# Shaping a nanobody against D,D-heptose 1,7-bisphosphate phosphatase

A proline sits in a surface loop of D,D-heptose 1,7-bisphosphate phosphatase, offering a rigid, nonpolar ring for a binder to lean on. The nanobody studied here covers this loop and the helices beside it. All structures and binding outcomes below are predicted, and none is measured.

Target sequence: MKKIAAFIDFQGTLGGGGIDDIKSLSFYPFSIEALKLLNDNDILVIGITNQSHISKGELSIEEYLQKLEELKAELTVHNAHFDEVYCCPHTDKDNCKCRKPLTGMINMAKKDFKIDISKSYVIGDMGMSDMILAKNIGAKGILVLTGVGKGSLNEFRHTWKDVEPNHIAENVLEAAKWIIIDCNHINEHSSKQA

Starting nanobody: EVQLVESGGGLVQPGGSLRLSCAASGVDFDDGYMGWFRQAPGKGREFVATHQDYDDESRTNYADSVKGRFTISRDNAGNSVYLQMNSLRAEDTAVYYCLFVPDFSSRGTPPEVYWGQGTQVTVSS

Folding the sequences together gives this model.
């Protein structure tokens, strides 16, 4: 049975304080509630994050993993969780297959989970990576206005001009709430005859 | 199938020593990262030590809390990593997990992180 997933960006979407350095990232006040809402509604919560500082030698793999474990522990205290987290450590010059908006992290998630991509979502604050990724995989894109989200709609709109988000949300909690409503609407249309 | 099997845990008195081993199979070790995280009761997993081989050199990294007491080493012939733990303290009590991250820089793919099942270390008088 295929599942619905929410693919969620880290910096600017789930937290701030470390926009260029994940080590100092902290969840926004609403982020844990957002993830718990998705958890409670049987939606896979999958982190997808570009961390080019790793390939630049500015962030070690163990520093990244330690921070990830700290974030996971914080979620556990609040009865929330990631189902999985994928990381691209590469720069745009590394000719990789995984740096958003390329689809390598999604392809890995599809190997690890049975995901219905067309019924799934990408949540992020960057049009040029997150919204283009949503289009590339045929999922619904939700732009959040935290982080650089307002810039994505204004001064950076040209970087993704041929793509439209399926929804614009003030933050990741409002995105999660919209997902729950959108999922239920799809399920009503797909209901079997009694 | 990738498997990581830890061994060497046990009960030891404060000031004592233990040597943990982790044997990896189903994976090509080459330039990958191997190491140890630990989890104390009621806490999240925390970094302990990592080892990465490059051609003619290696890099090790240690958590501040274990520097000078713990030593990580690696035997590529046996696909194993070891953690020599000396001057053990009560706060070192935890389940110790081996981890492996394949070299991702040369393949252009996301890093895959493999974890062992863990081995218990208990430091108690």
């Amino acid at each position: 049975m295929k599942k619905i997933a929410a693919f969620i960006d880290f910096q600017g979407t789930l937290g701030g304080g470390g926009i260029d350095d994940i080590k100092s990232l902290s969840f926004y006040p609403f982020s844990i509630e957002a993830l718990k809402l998705l958890n409670d509604n049987d939606i896979l919560v999958i982190g997808i994050t570009n961390q080019s500082h790793i390939s630049k030698g500015e962030l070690s793999i163990e520093e990244y993993l330690q921070k990830l474990e700290e974030l996971k522990a914080e979620l556990t205290v609040h009865n929330a969780h990631f189902d999985e987290v994928y990381c691209c450590p590469h720069t745009d010059k590394d000719n990789c297959k995984c740096r958003k908006p390329l689809t390598g992290m999604i392809n890995m998630a599809k190997k690890d989970f049975k995901i219905d991509i067309s019924k799934s979502y990408v949540i992020g604050d960057m049009g040029m990576s997150d919204m283009i990724l949503a289009k590339n995989i045929g999922a619904k894109g939700i732009l959040v206005l935290t982080g650089v989200g307002k810039g994505s709609l204004n001064e950076f709109r040209h970087t993704w001009k041929d793509v439209e988000p399926n929804h614009i949300a003030e933050n990741v909690l409002e995105a999660a709430k919209w997902i729950i409503i959108d999922c239920n609407h799809i399920n009503e249309h797909s209901s079997k005859q009694a | 199938e990738v498997q990581l099997v830890e061994s060497g845990g046990g009960l030891v008195q404060p000031g004592g020593s233990l040597r943990l081993s982790c044997a990896a199979s189903g994976v090509d070790f080459d330039d990958g990262y191997m190491g140890w995280f630990r989890q104390a009761p009621g806490k999240g997993r925390e970094f302990v030590a990592t080892h990465q081989d490059y051609d003619d050199e290696s890099r090790t990294n240690y958590a501040d809390s274990v520097k000078g007491r713990f030593t990580i080493s690696r035997d590529n012939a046996g696909n194993s990593v070891y953690l020599q733990m000396n001057s053990l303290r009560a706060e070192d009590t935890a389940v110790y997990y081996c981890l492996f991250v394949p070299d991702f820089s040369s393949r252009g793919t996301p890093p895959e992180v493999y974890w062992g099942q863990g081995t218990q270390v208990t430091v108690s008088s």

Numbering runs sequentially along each chain, without an antibody scheme. Residues belong to the nanobody unless marked as the target's.

At the start, F104 and P111 of CDR3 rest on that proline, target P89, while P110 lies against target C98, M105 and M108. Framework residues and T50 meet the helix carrying target E62, L65, Q66 and E69. Each design is made from the best so far, called the parent, and compared with it.

## Design 1: F to Y at position 104, S to L at 105

Problem: What do an added hydroxyl and a larger, nonpolar neighbor do for CDR3?

Solution: The design scores above the start and becomes the parent. Y104 keeps the old ring's contacts with target I54, I61 and P89, plus the backbone hydrogen bond to target H90. L105 reaches target S55 and P89, where serine had no steady partner. That packing may explain the gain, though neither mutation is tested alone.

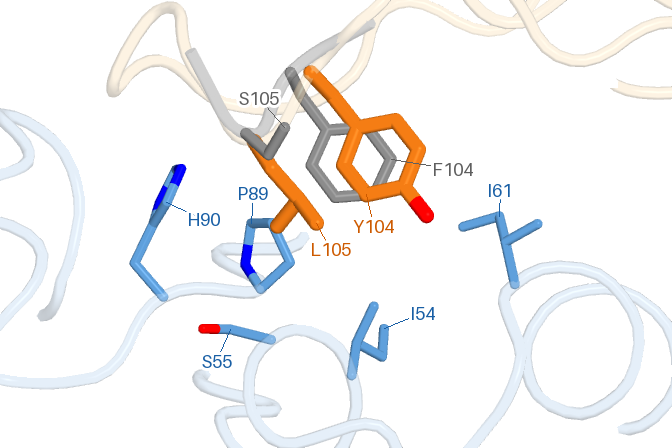
F to Y at 104 and S to L at 105, with old side chains gray, new ones orange, and target I54, S55, I61, P89 and H90 blue. Each close-up shows one of several predicted models, with close polar atoms joined by dashes; some don't hold up in repeat predictions, and the text doesn't count them.

## Design 2: T to L at position 50, Y to D at 104, G to H at 108, V to M at 113

Problem: How does one CDR2 mutation combine with three in CDR3?

Solution: The calculation strongly disfavors them, and no reliable pose emerges. In the parent, T50 touches target E62, V113 touches target L65, and G108 bonds to the backbone of target K97. One plausible cost is putting charged aspartate in the nonpolar seat of Y104.

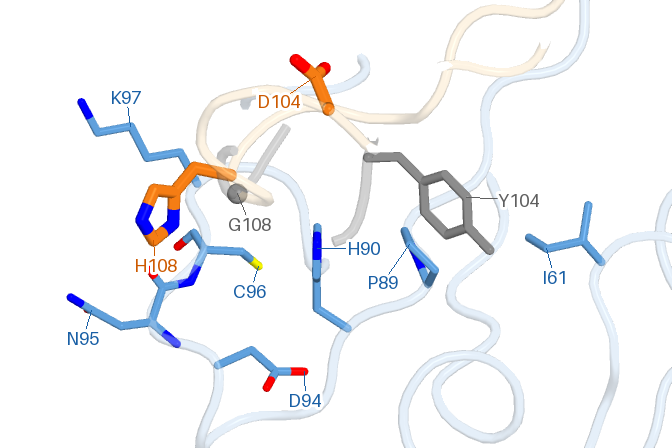
G to H at 108 and Y to D at 104, with target I61, P89, H90 and K97.

## Design 3: Y to P at position 104, G to L at 108, P to I at 110, P to Y at 111

Problem: What happens when CDR3's prolines are redistributed and its glycine replaced?

Solution: This is expected to be a much weaker binder, and it cannot be placed with confidence. All four original residues contact the target. Changing glycine and proline also alters backbone preferences, so the loop may lose its shape.

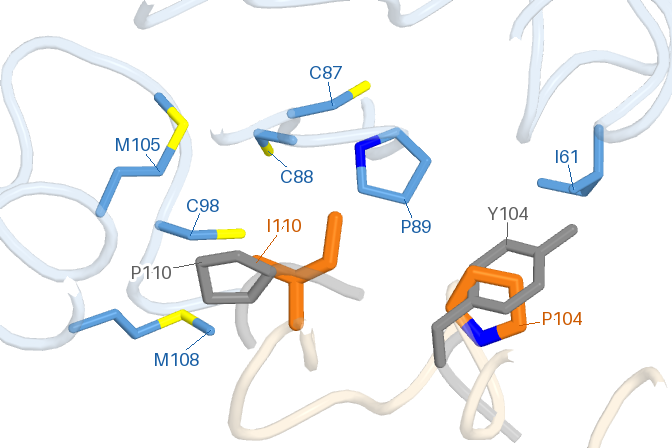
P to I at 110 and Y to P at 104, with target I61, P89, C98 and M105.

## Design 4: P to I at position 111

Problem: How does a branched side chain compare with proline here in CDR3?

Solution: It scores far above the parent and is carried forward. Proline touched only target P89. Isoleucine adds target I61, Y64 and C87, and forms a backbone-to-backbone hydrogen bond with that cysteine. Proline lacks an amide hydrogen to donate, so this single mutation probably improves both hydrogen bonding and nonpolar fit.

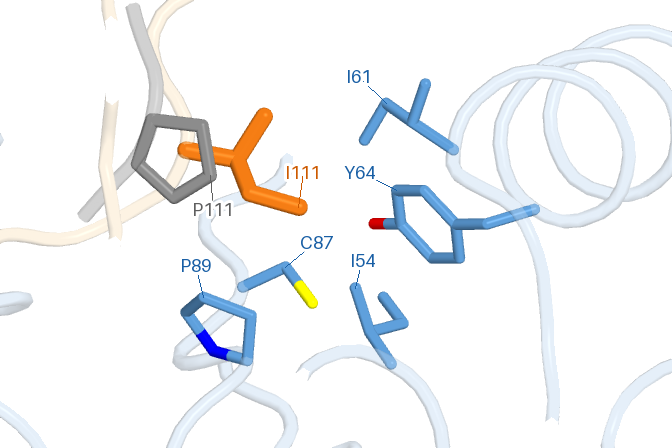
P to I at 111, with target I61, Y64, C87 and P89.

## Design 5: Y to F at position 33, T to R at 50, G to S at 108, I to E at 111

Problem: What follows from mutating all three CDRs and adding two charges?

Solution: The design falls far below the parent, with no dependable pose. Glutamate likely suits the nonpolar pocket of I111 poorly. The other mutations may disturb contacts with target I61, E62 and K97.

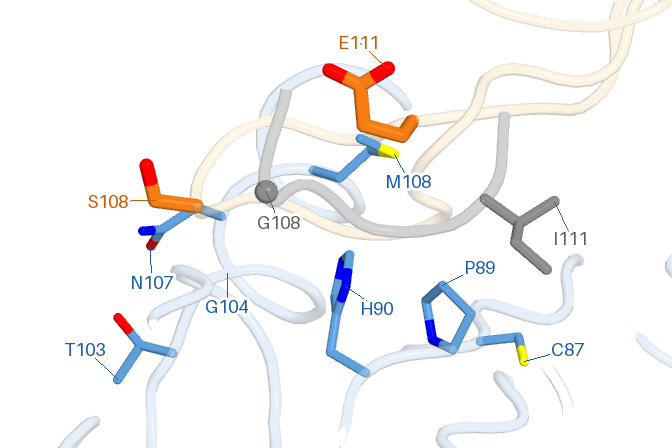
I to E at 111 and G to S at 108, laid onto the parent's pose, with target C87, P89, H90 and M108.

## Design 6: D to N at position 31, Y to V at 33, T to F at 109, E to R at 112

Problem: How do two CDR1 mutations fare alongside a new ring and a charge reversal in CDR3?

Solution: The calculation favors the set, which becomes the parent. R112 keeps the contact with target M108 and adds a salt bridge to target D112, an acid that glutamate may have repelled. F109 rests on target K97, giving up threonine's backbone hydrogen bond to target H90, while Y104 regains its own. V33 loses target I61, and position 31 has no steady partner either way. The charge match is a plausible cause, but it is not isolated.

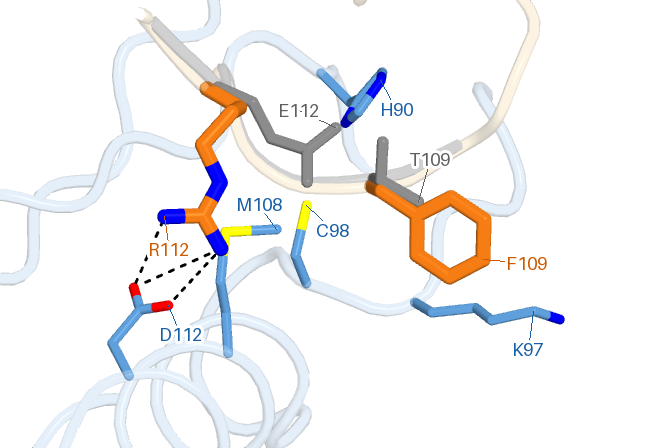
T to F at 109 and E to R at 112, with target H90, K97, M108 and D112.

## Design 7: P to V at position 110, R to L at 112

Problem: What do two branched, nonpolar residues do in this stretch of CDR3?

Solution: A weaker binder is expected. V110 trades target G104 and M108 for target Y86. L112 moves to target E84 and Y86, losing the salt bridge, and the G108 bond to target K97 disappears. The new packing apparently fails to cover these losses.

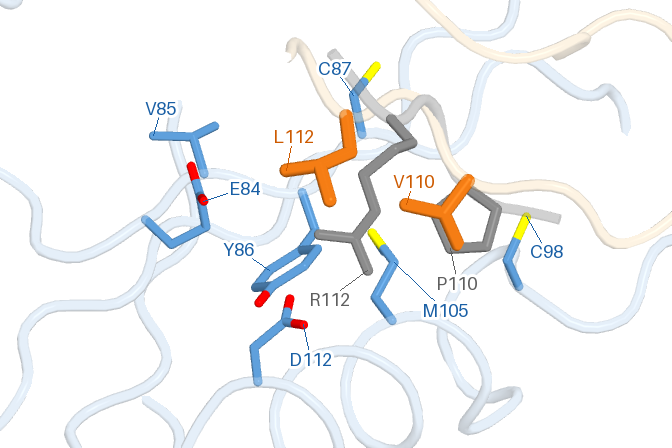
P to V at 110 and R to L at 112, with target E84, Y86, C98 and D112.

## Design 8: V to T at position 101, P to V at 110, R to H at 112, V to I at 113

Problem: How does V110 fare with histidine at 112 and two modest CDR3 changes?

Solution: The combination scores far below the parent. H112 hydrogen-bonds to target E84 but has no bridge to target D112. V110 loses target G104, I111 loses target Y64, and G108 loses its backbone bond, suggesting a shifted loop. T101 makes no steady contact, while I113 still meets target L65.

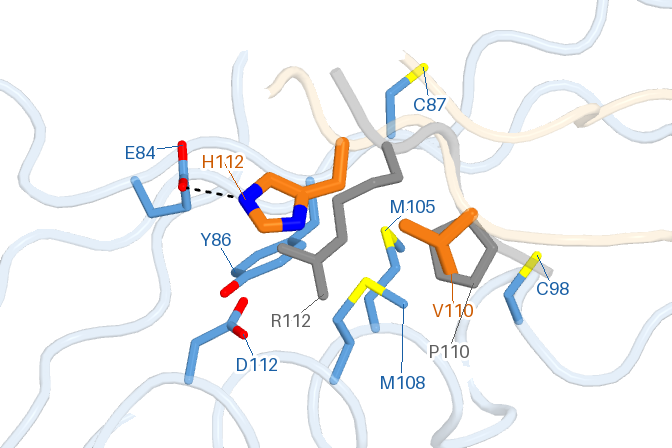
P to V at 110 and R to H at 112, with target E84, Y86, M108 and D112.

## Design 9: D to G at position 56

Problem: Does removing an acidic side chain from CDR2 matter?

Solution: The design scores about level with the parent, which stays. Neither residue has a steady target contact, consistent with a position outside the interface.

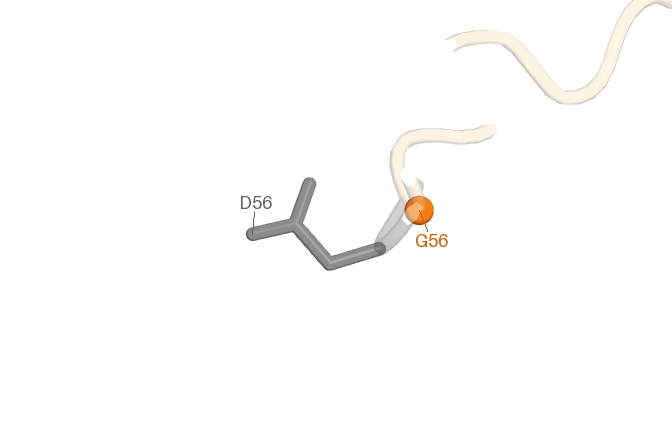
D to G at 56, with no target residue near enough to draw.

## Design 10: G to E at position 108

Problem: What happens when CDR3's glycine gains a charged side chain?

Solution: The prediction hardly moves, and the parent is kept. E108 only grazes target K97, but R107 takes over the backbone bond and touches target D94 and C96. This may offset the lost contacts of L105 with target S55 and V113 with target L65.

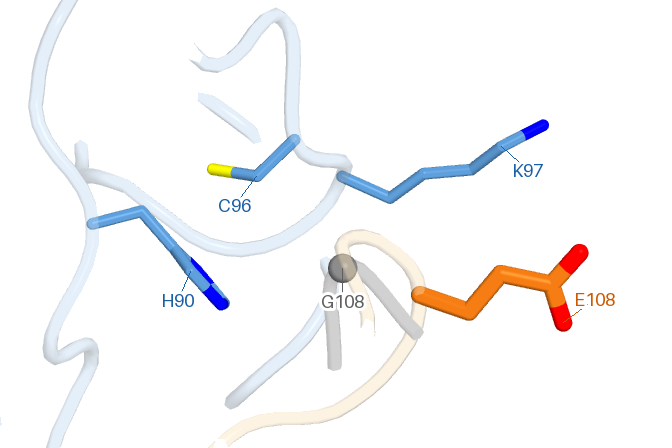
G to E at 108, with target H90, C96 and K97.

## Design 11: L to Y at position 105, P to Y at 110

Problem: How does the site respond to two more tyrosines in CDR3?

Solution: The pair is disfavored. Y105 leaves target S55 and merely brushes target H90. Y110 exchanges target G104 for target Y86, G108 loses its bond, and R112 shifts from target M108 toward target E84. The bulkier rings may displace the loop.

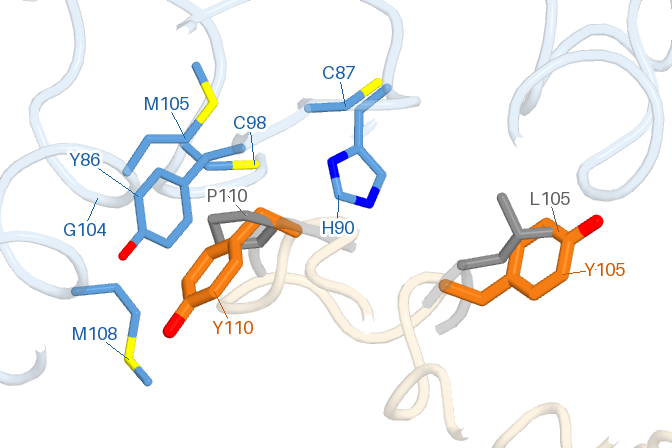
P to Y at 110 and L to Y at 105, with target Y86, H90, G104 and M108.

## Design 12: V to L at position 101, Y to F at 104, R to Y at 112, V to H at 113

Problem: What comes of a longer aliphatic residue and three ring-bearing replacements in CDR3?

Solution: Predicted binding is much weaker, although L101 sits more fully on target I61 and L65. Y112 keeps target M108 without the salt bridge, F104 loses target I54 and the bond to target H90, and H113 sets a polar ring against target L65. Any of these could contribute.

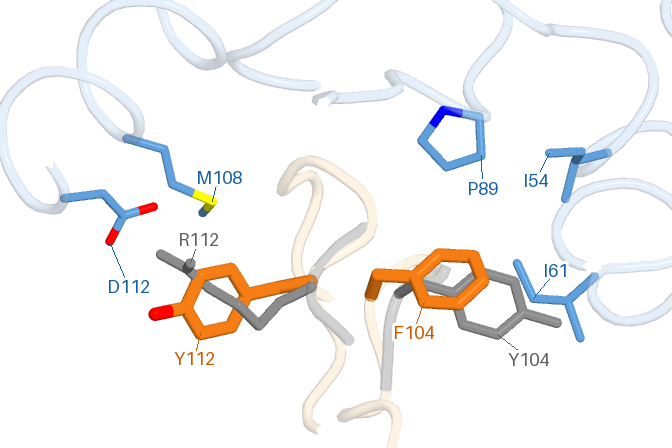
Y to F at 104 and R to Y at 112, with target I54, P89, M108 and D112.

## Design 13: T to P at position 50, R to N at 112

Problem: What do a proline in CDR2 and a short amide in CDR3 bring?

Solution: The design is strongly disfavored. P50 lacks threonine's hydrogen bond to target E62, and N61 loses that residue too. N112 scarcely reaches target M108 and cannot form a salt bridge. Losing polar partners for two target acids probably explains the drop.

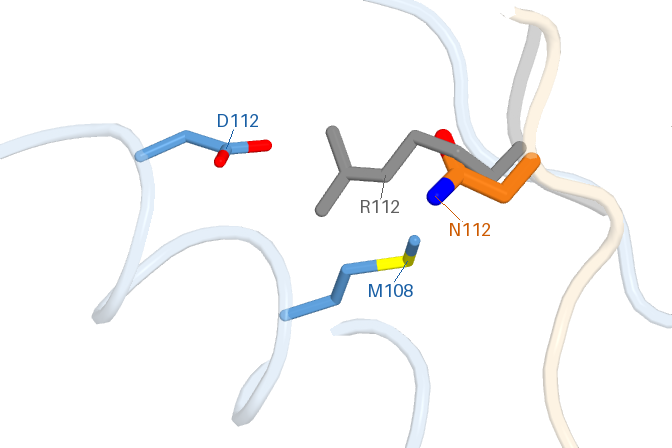
R to N at 112, with target M108 and D112.

## Design 14: D to I at position 53

Problem: Does swapping a CDR2 acid for a nonpolar residue make a difference?

Solution: The calculation is about indifferent, so the parent remains. Neither aspartate nor isoleucine engages the target steadily.

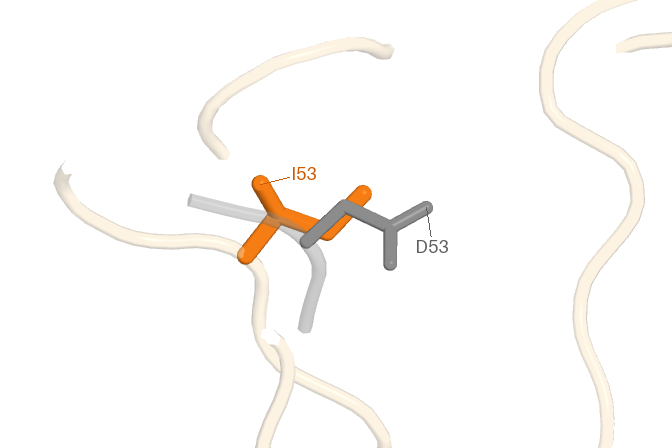
D to I at 53, with no target residue close enough to show.

## Design 15: Y to V at position 104, P to S at 110

Problem: How do smaller residues compare with these two CDR3 rings?

Solution: They score below the parent. V104 holds target P89 and H90 but loses target I54 and I61. S110 retains only target C98, and I111 also loses target I61. Reduced nonpolar packing likely outweighs a new salt bridge from R112 to target E84.

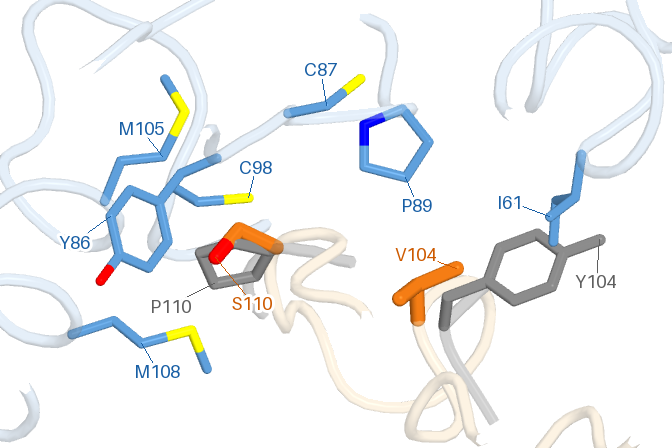
P to S at 110 and Y to V at 104, with target I61, P89, C98 and M105.

## Design 16: Y to F at position 104, G to E at 108

Problem: What happens when the original phenylalanine returns alongside E108?

Solution: The result roughly ties with the parent and is not carried forward. F104 loses target I54 but keeps target I61, P89 and H90, suggesting the hydroxyl is dispensable. E108 again gives up the backbone bond, while R107 bonds to target D94, perhaps compensating.

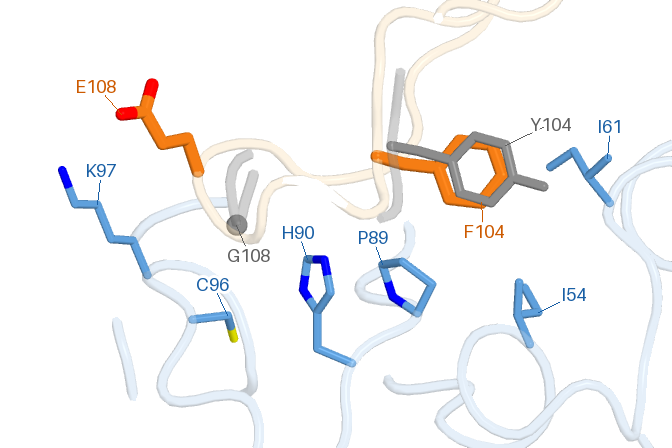
Y to F at 104 and G to E at 108, with target I61, P89, H90 and K97.

## Design 17: V to T at position 101, L to V at 105, G to T at 108, R to Y at 112

Problem: How does CDR3 take three beta-branched replacements and a tyrosine?

Solution: A far weaker binder is expected, with no trustworthy pose to explain why. Tyrosine cannot reproduce the salt bridge to target D112, and branching at 105 and 108 might strain the loop near target S55 and K97.

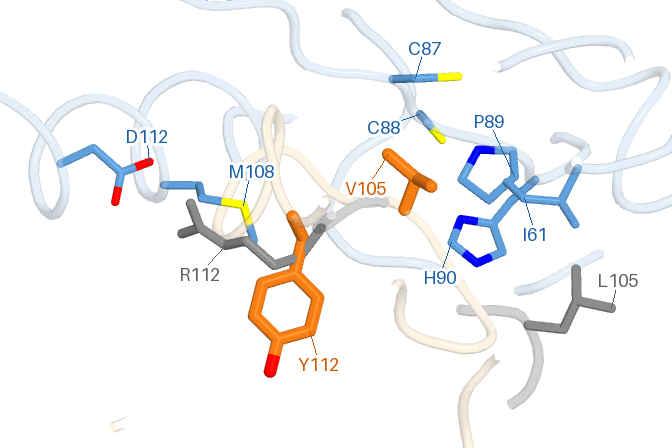
R to Y at 112 and L to V at 105, laid onto the parent's pose, with target P89, H90, M108 and D112.

## Design 18: L to A at position 99, Y to T at 104, F to W at 109, I to G at 111

Problem: What results when three CDR3 residues shrink and one grows?

Solution: The calculation heavily disfavors it. G111 keeps the backbone bond to target C87 but none of isoleucine's packing, and T104 loses target I54 and I61. A99 loses a faint contact with target L65, while W109 moves from target K97 to target M108. Backbone bonds seem insufficient without the nonpolar bulk around them.

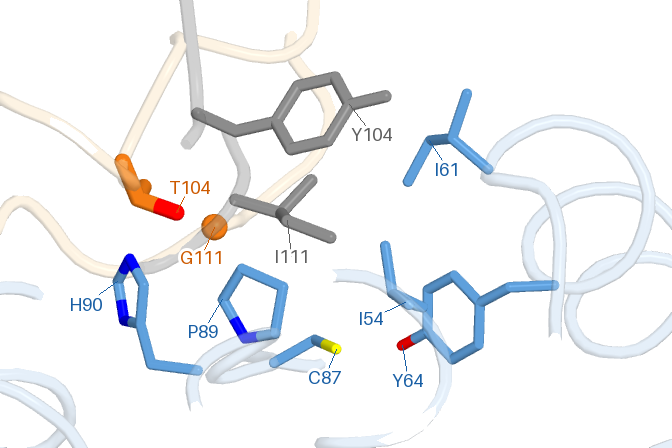
I to G at 111 and Y to T at 104, with target I54, I61, Y64, C87 and P89.

## The final design

Design 6 is the best overall. It scores far above the start and has a confidently predicted interface, carrying N31, V33, Y104, L105, F109, I111 and R112.

Final sequence: EVQLVESGGGLVQPGGSLRLSCAASGVDFDNGVMGWFRQAPGKGREFVATHQDYDDESRTNYADSVKGRFTISRDNAGNSVYLQMNSLRAEDTAVYYCLFVPDYLSRGFPIRVYWGQGTQVTVSS

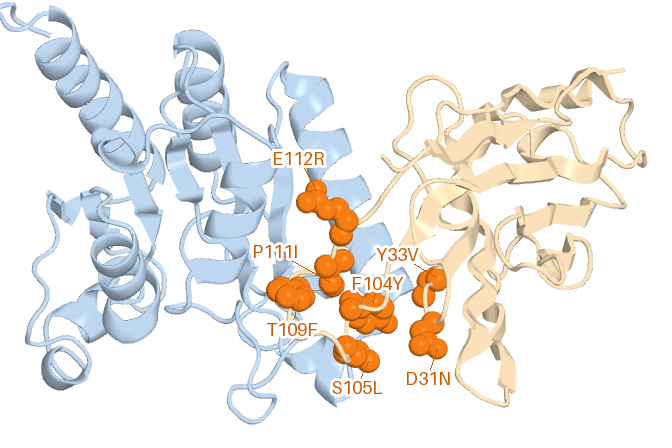
The final complex, with the target pale blue, the nanobody pale orange, and side chains that differ from the start as orange spheres.

## What this target wants

The predictions most clearly favor isoleucine at 111, which fills the space among target I61, Y64, C87 and P89 and pairs with the target backbone. Evidence from combined mutations also favors an aromatic ring at 104, proline at 110 against the target methionines, and arginine at 112 near target D112. L105 and F109 add packing, T50 hydrogen-bonds to target E62, and framework F37, R45 and F47 line the same helix.

The tested mutations at 53 and 56 make little difference, and 108 tolerates glutamate. The predictions disfavor designs that put acids or small residues at 104 or 111, replace P110 or T50, or remove the positive charge at 112.